Fitting a nanobody to a Pseudomonas response regulator domain

A hydrophobic patch bordered by acidic side chains asks two things of a binder: cover the greasy surface closely, and offer polar partners to the charges at its edge. That is the problem at this site on a response regulatory domain-containing protein from Pseudomonas. Every structure and binding effect here comes from computation, not measurement.

Target sequence: MKKTQWEKLSPLTGWVIVVEDDPTLRMLVGEILNDLGLRSLEFSTADEALKYMSGSSGGCPLLIADHGLPGQIQGADFIEMMKLRWPSTGAILTSGCYLNSSEIPAGTTYLHKPWSIDNLILAVTTLLKPGRFLAGR

Starting nanobody: EVQLQASGGGLVQPGGSLRLSCAASGITFSNAVVSWYRQAPGKQREVVATILSSGKTKYQDSVEGRFTISRDMAKNTVYLQMNSLKPEDTAVYFCNAIDYSTVIRKYWGQGTQVTVSS

Structure prediction before any mutation:
């Protein structure tokens, strides 16, 4: 059985990977995703998230990562690594510092801090198969 | 100007109780997520309990069942009721608010010392 078949069992309820070292903000982001009908796996470092994904049989539909993270791997590098292995993965990168366009992986939505809940929701809905998510069914 | 005022710390025997308060001005908790953090000597600051604007809560495993986070919207105050206190709960406790009324903004209160010793 191919790895991608397991990840397609619940395409609208697939895991969103969240990498954010602030546990209060991480809970808020998780609740925003839950209100959108999405499940999330949350990590405080990209190192932990990458370790988890390395043991996984498939990718994920969406990554949300802060760029400035503790550990060895920064958010932009994490997103680039994930997109190299799973090119269809959507990504949102948040940062308190402006990044050059060359520092932002291709196809990544960038949210400069401070950002709003509305900006995050728009980014999520735009990156996740928008027809199915936005159609209301 | 946003201010978070944490109070209610003190010295207590193991098994005792304390109630911490975090009073806010300059933001309202209807548009904020509030957490209590603690930092023990030589350790990193860690989240203990969180309350969303909806009233939904989350606790660190080591305090679940012993600590209760709650709020009084009229007083714009969040509480941490700490029961069955243990020596390992000894720390400086801080309240943190993430205001999302417009854009995400984070605020920290000053710490209040909690000491649990026999």
């Amino acid at each position: 059985m191919k790895k991608t078949q397991w990840e397609k069992l619940s395409p609208l309820t697939g895991w969103v990977i969240v990498v954010e070292d602030d546990p209060t903000l991480r809970m808020l982001v998780g609740e925003i995703l839950n209100d959108l009908g999405l499940r999330s796996l949350e990590f405080s470092t990209a190192d932990e998230a990458l370790k988890y994904m390395s043991g996984s049989s498939g990718g994920c539909p969406l990554l949300i990562a802060d760029h400035g993270l503790p550990g060895q791997i920064q958010g932009a590098d994490f997103i680039e690594m994930m997109k190299l292995r799973w090119p269809s993965t959507g990504a949102i990168l948040t940062s308190g510092c402006y990044l050059n366009s060359s520092e932002i992986p291709a196809g990544t939505t960038y949210l400069h801090k401070p950002w709003s809940i509305d900006n995050l929701i728009l980014a999520v809905t735009t990156l996740l198969k928008p027809g199915r998510f936005l159609a209301g069914r | 100007e946003v201010q978070l005022q944490a109070s209610g710390g003190g010295l207590v025997q193991p098994g005792g109780s304390l109630r911490l308060s975090c009073a806010a001005s300059g933001i309202t908790f209807s548009n904020a997520v509030v957490s209590w953090y603690r930092q023990a000597p030589g350790k990193q600051r860690e989240v203990v309990a969180t309350i969303l604007s909806s009233g939904k809560t989350k606790y660190q495993d080591s305090v679940e069942g012993r600590f209760t986070i709650s709020r009084d919207m009229a007083k714009n105050t969040v509480y941490l009721q700490m029961n069955s206190l243990k020596p390992e709960d000894t720390a400086v406790y801080f309240c943190n608010a993430i205001d999302y009324s417009t854009v995400i903004r984070k605020y920290w209160g000053q710490g209040t010392q909690v000491t649990v010793s026999s």

Numbering runs sequentially along each chain, not by an antibody scheme. At the start, the nanobody's CDR1 and nearby framework meet the target around D22, P23 and T24. CDR2 lies against target helix residues M27 and E31, while CDR3 reaches from L25 and L28 to the loop carrying P114 and W115. Each variant is built on, and compared with, the best design so far, called the incumbent.

1. S35L+K58Y+I98Y makes the modelled interaction much weaker. In the incumbent, binder S35 hydrogen-bonds to target T24, I98 rests against T24 and L25, and K58 lies on M27. Two bulkier side chains may crowd T24, but the variant has no reliable pose in which to check.

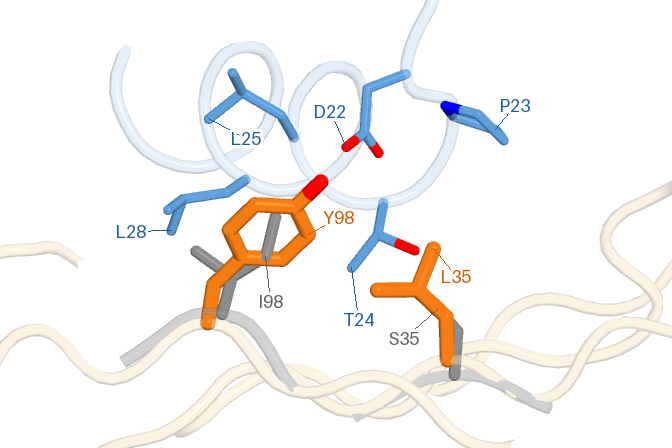
I98Y and S35L are overlaid on the earlier pose near target T24 and L25, with old side chains gray, new ones orange and target residues blue. Dashes in these pictures mark polar contacts in a single prediction; only those that persist from model to model count as bonds in the text.

2. With I98L+I104V+K106E, the modelled interaction weakens sharply, and no convincing pose emerges. Two swaps are conservative, but binder K106 forms a salt bridge with target D22, and glutamate would put acid beside acid. Repulsion is a plausible cause, though it is not tested alone.

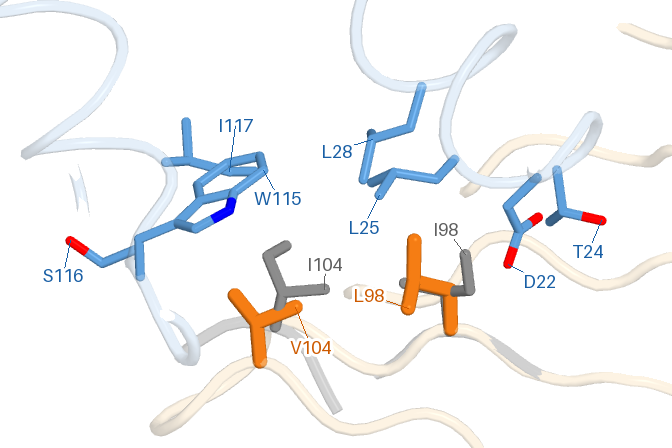
I104V and I98L are overlaid on the earlier pose near target T24, L28 and W115.

3. K58L+I98T+K106R gives a far weaker modelled interaction. The nanobody docks differently: its residue 58 leaves target M27 for T125 and F133, T98 only grazes D35, and R106 pairs with E31 and D35 instead of D22. The positive charge still finds acids, but the original arrangement is lost.

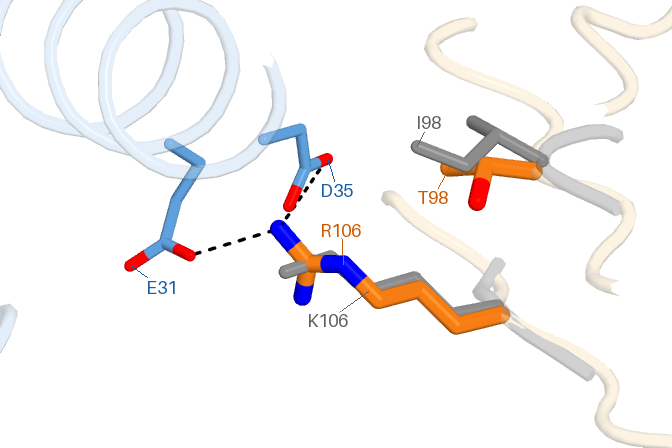
K106R and I98T appear near target E31 and D35, with the old binder laid onto the new pose.

4. After K56P+Y100F+I104L, the modelled interaction is much weaker. Proline removes binder K56's salt bridge to target E31, while the other swaps alter side chains that cover target L28, I117 and W115. With the pose uncertain, lost charge and changed shape both remain possible explanations.

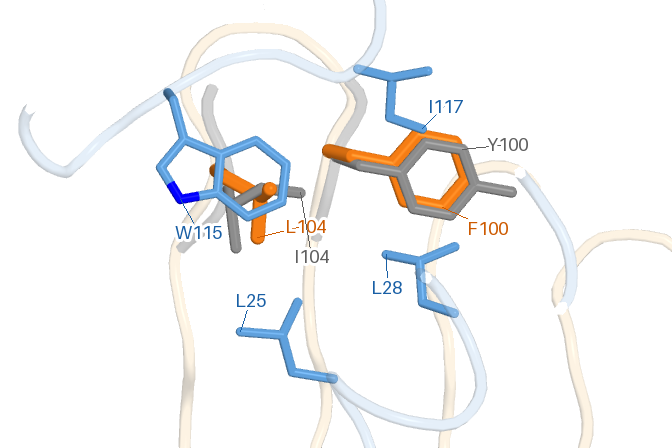
I104L and Y100F are set on the earlier pose beside target L28, W115 and I117.

5. I98L+T102V+V103T also weakens the modelled interaction greatly. Binder V103 normally sits against target P114 and W115, T102 just brushes S116, and I98 covers T24 and L25. The swaps change size very little, and without a dependable pose these contacts do not explain the drop.

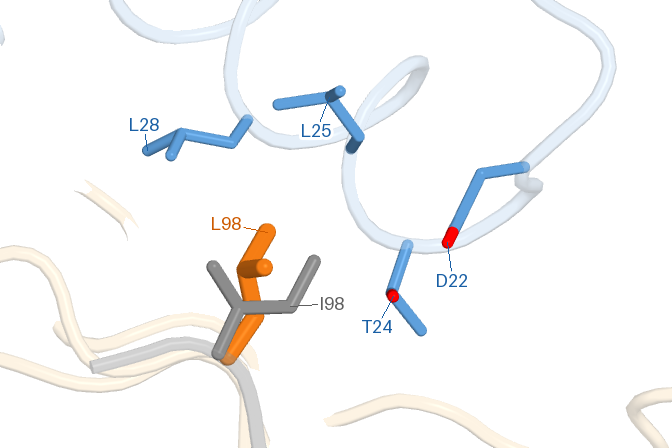
I98L is shown with target D22, T24, L25 and L28.

6. L52Q+K56A+N96V leaves the modelled interaction much weaker. Binder Q52 keeps leucine's contacts with target M27 and E31 and adds a hydrogen bond to the M27 backbone. However, A56 cannot form the salt bridge to E31, and V96 loses a faint contact with T24. The new bond may be too little compensation.

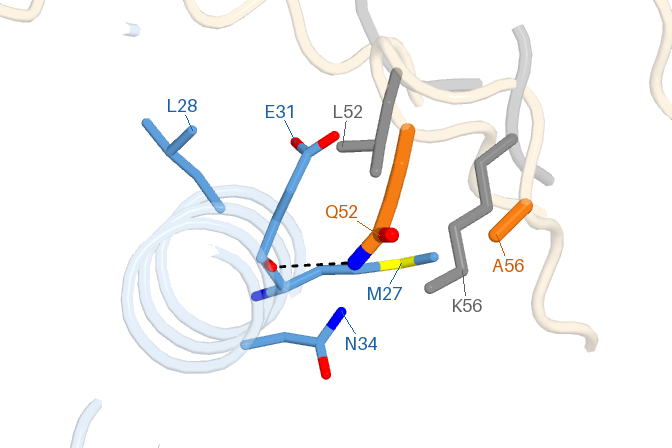
L52Q and K56A are shown beside target M27 and E31.

7. For K58F+Y100M+I104P, the modelled interaction gets far weaker, with no trustworthy pose. Binder I104 shares a backbone hydrogen bond with target W115. Proline lacks an amide hydrogen and constrains the chain, so it could disrupt that pairing, although the swaps facing target M27, L28 and I117 may contribute.

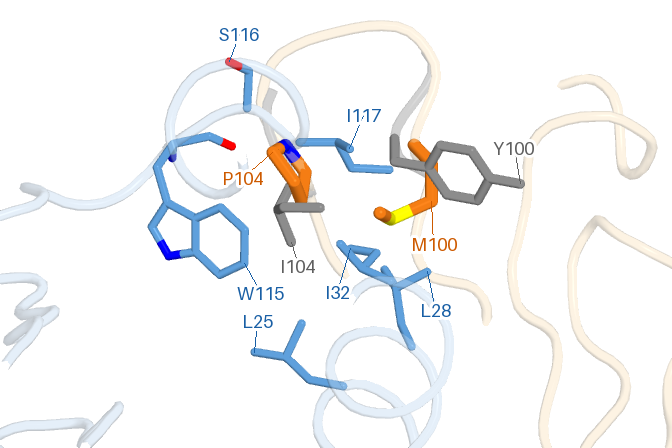
I104P and Y100M are overlaid on the earlier pose near target L28, W115 and I117.

8. S35Y+T50R+K56H produces a much weaker modelled interaction and cannot be placed reliably. Binder S35 and T50 are small residues lying directly against target T24 and M27, so tyrosine and arginine may not fit. Mostly neutral histidine is also a doubtful substitute for the lysine facing E31.

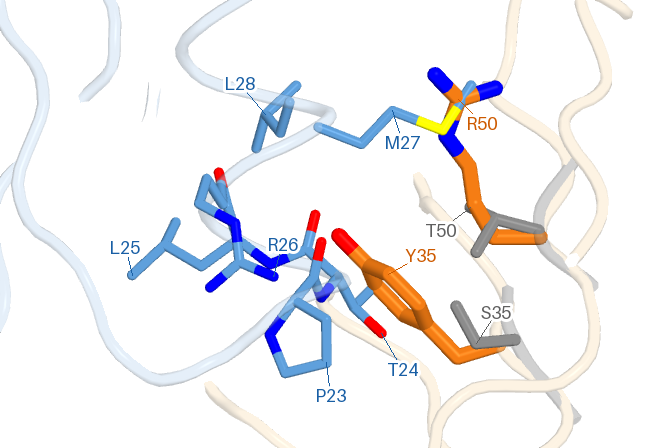
S35Y and T50R are set on the earlier pose near target T24 and M27.

9. With K56V+T102V+K106E, the modelled interaction again gets much weaker. Binder T102 makes little contact, but the two lysines supply the salt bridges to target E31 and D22. Removing one charge and reversing the other probably suits this acidic rim poorly, though no firm pose confirms it.

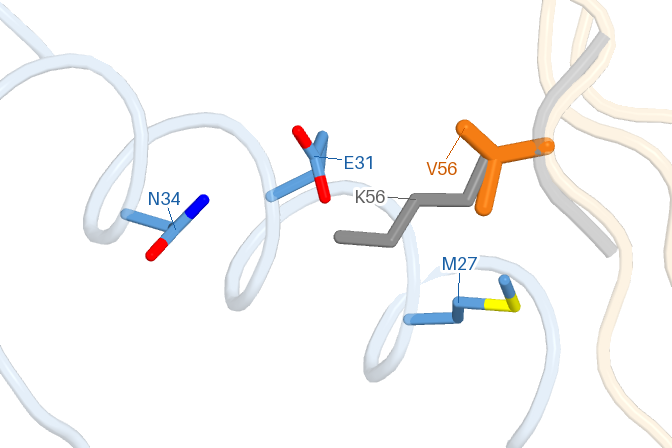
K56V is overlaid on the earlier pose beside target M27, E31 and N34.

10. N96H+I104V+R105M makes the modelled interaction stronger. Where binder N96 hardly reaches target T24, H96 presses against it and hydrogen-bonds to D22. M105 turns a glancing contact with target P114 into nonpolar packing, and V104 preserves the backbone bond to W115. Binder K106 gains a salt bridge to E20 and V103 reaches S116, while L52 leaves M27. The credit cannot be divided, and all three swaps enter the new incumbent.

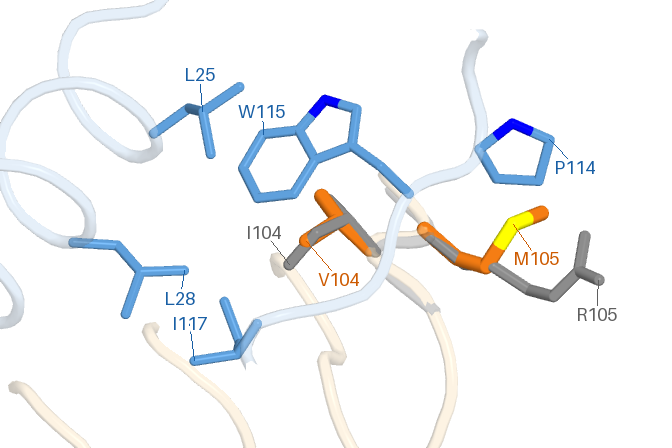
I104V and R105M are shown near target P114 and W115.

11. S53L+K58R+I98L gives a weaker modelled interaction than this incumbent. Unlike serine, binder L53 engages target L28 and E31, with a backbone hydrogen bond to the latter. L98 and V104 also gain contact with L28, and R58 stays on M27. Meanwhile binder V33 and S35 lose hold of target T24, including the serine's hydrogen bond. These mixed changes point to no single cause.

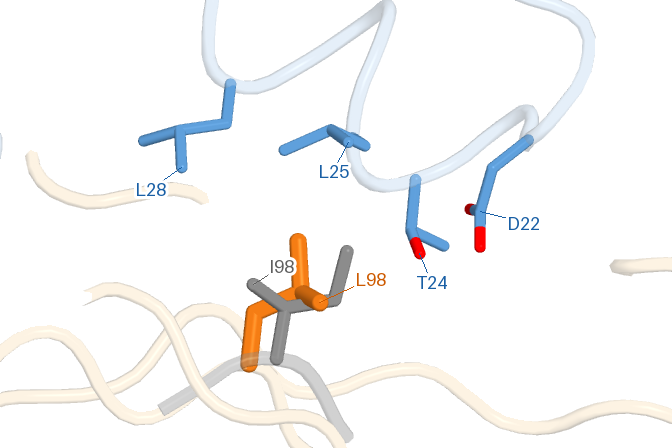
I98L appears among target D22, T24, L25 and L28.

12. Under V33H+K58H+V104L, the modelled interaction becomes far weaker, and the pose is unresolved. Binder V33 nestles against target T24 and L28, where a larger, polar ring may fit badly. The other swaps could disturb packing on target M27 and W115.

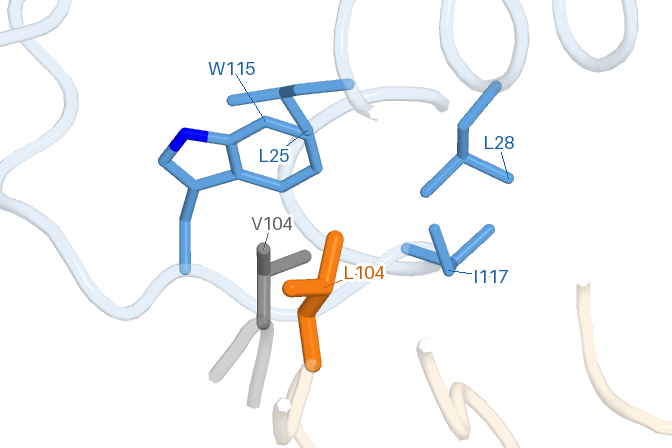
V104L is shown with target L25, L28, W115 and I117.

13. V104F+M105F+K106P weakens the modelled interaction severely, leaving no credible pose. This stretch of CDR3 holds target W115 and P114 and forms salt bridges to E20 and D22. Proline removes the charge, and together with two added rings it may distort the backbone that pairs with W115.

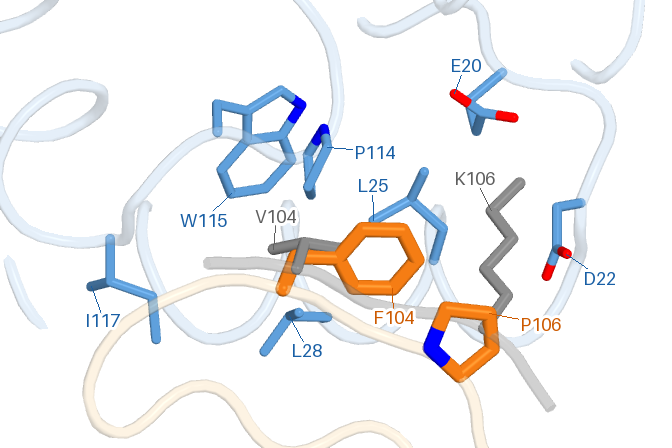
V104F and K106P appear near target E20, D22 and W115.

14. With I98L+V103T+M105R, the modelled interaction gets weaker. Binder T103 keeps valine's contacts, but the restored R105 lets go of target P114, suggesting that methionine suits that nonpolar ring better. Other changes blur the comparison: binder L98 and V104 reach target L28, S54 bonds to E31, and Y37 packs against T24 as V33 and S35 release it.

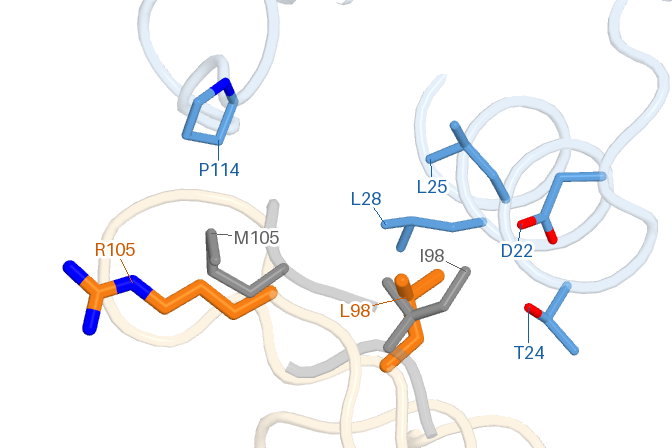
I98L and M105R are shown with target T24, L28 and P114.

15. H96N+Y100T+T102V yields a weaker modelled interaction. Binder T100 still covers target L28 and I117, and V102 remains marginal at S116. Reverting H96 gives up its hydrogen bond to D22 and most of its T24 contact, a possible cause. Again, binder Y37 replaces V33 and S35 in packing against T24, and V104 gains L28.

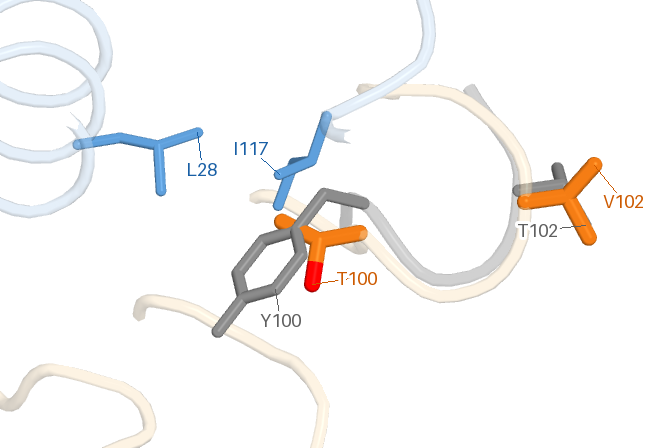
Y100T and T102V appear beside target L28 and I117.

16. With S53L+I98L+Y100T, the modelled interaction gets stronger, and the variant becomes the incumbent. Binder L53 and L98 add contacts with target L28, while T100 retains L28 and I117. The backbones of L53 and S54 hydrogen-bond to target E31, L52 regains M27, and Y37 leans on T24. Binder V33 and S35 lose T24 here too, so that loss alone cannot explain the earlier setbacks. Variant 11 shares both leucines, which suggests that their value depends on having T100, keeping K58, or both.

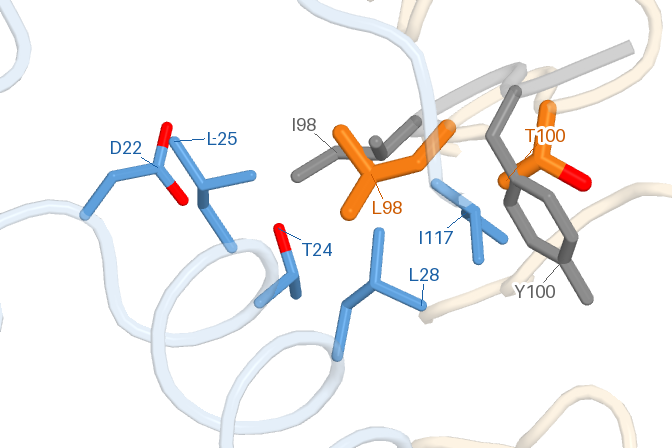
I98L and Y100T are shown with target T24, L25, L28 and I117.

The best design overall is variant 16, which carries S53L+N96H+I98L+Y100T+I104V+R105M relative to the start and has a much stronger modelled interaction.

Final nanobody: EVQLQASGGGLVQPGGSLRLSCAASGITFSNAVVSWYRQAPGKQREVVATILLSGKTKYQDSVEGRFTISRDMAKNTVYLQMNSLKPEDTAVYFCHALDTSTVVMKYWGQGTQVTVSS

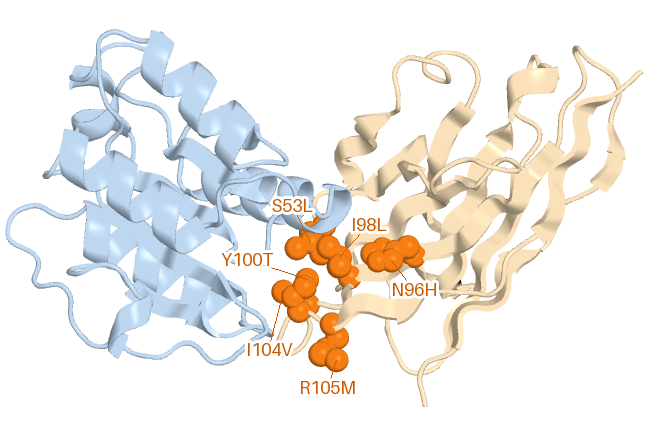
The whole final complex shows the target in pale blue and the binder in pale orange, with side chains that differ from the start as orange spheres.

For this target, the predictions favor close coverage of its L28 by small and medium side chains: binder V33, L53, L98, T100 and V104. Around that center, binder Y37 and V47 cover target P23, and T50, L52 and K58 cover M27. Along the target's P114 and W115, they favor nonpolar V103 and M105 flanking a beta-branched residue at 104 that keeps the backbone hydrogen bond.

At the acidic rim, they favor binder K106 opposite target D22, and hydrogen bonds from binder residues 53 and 54 to E31. Binder H96 and K56 are not among the final model's main contacts, but every variant that replaces either is predicted to be weaker, as is every variant that replaces K58.

The predictions disfavor acid or proline at binder position 106, bulky residues at 33, 35 and 50, and leucine, phenylalanine or proline at 104. Because every swap comes with others, these preferences are best read as properties of combinations: I98L appears in several variants with weaker modelled interactions as well as in the strongest.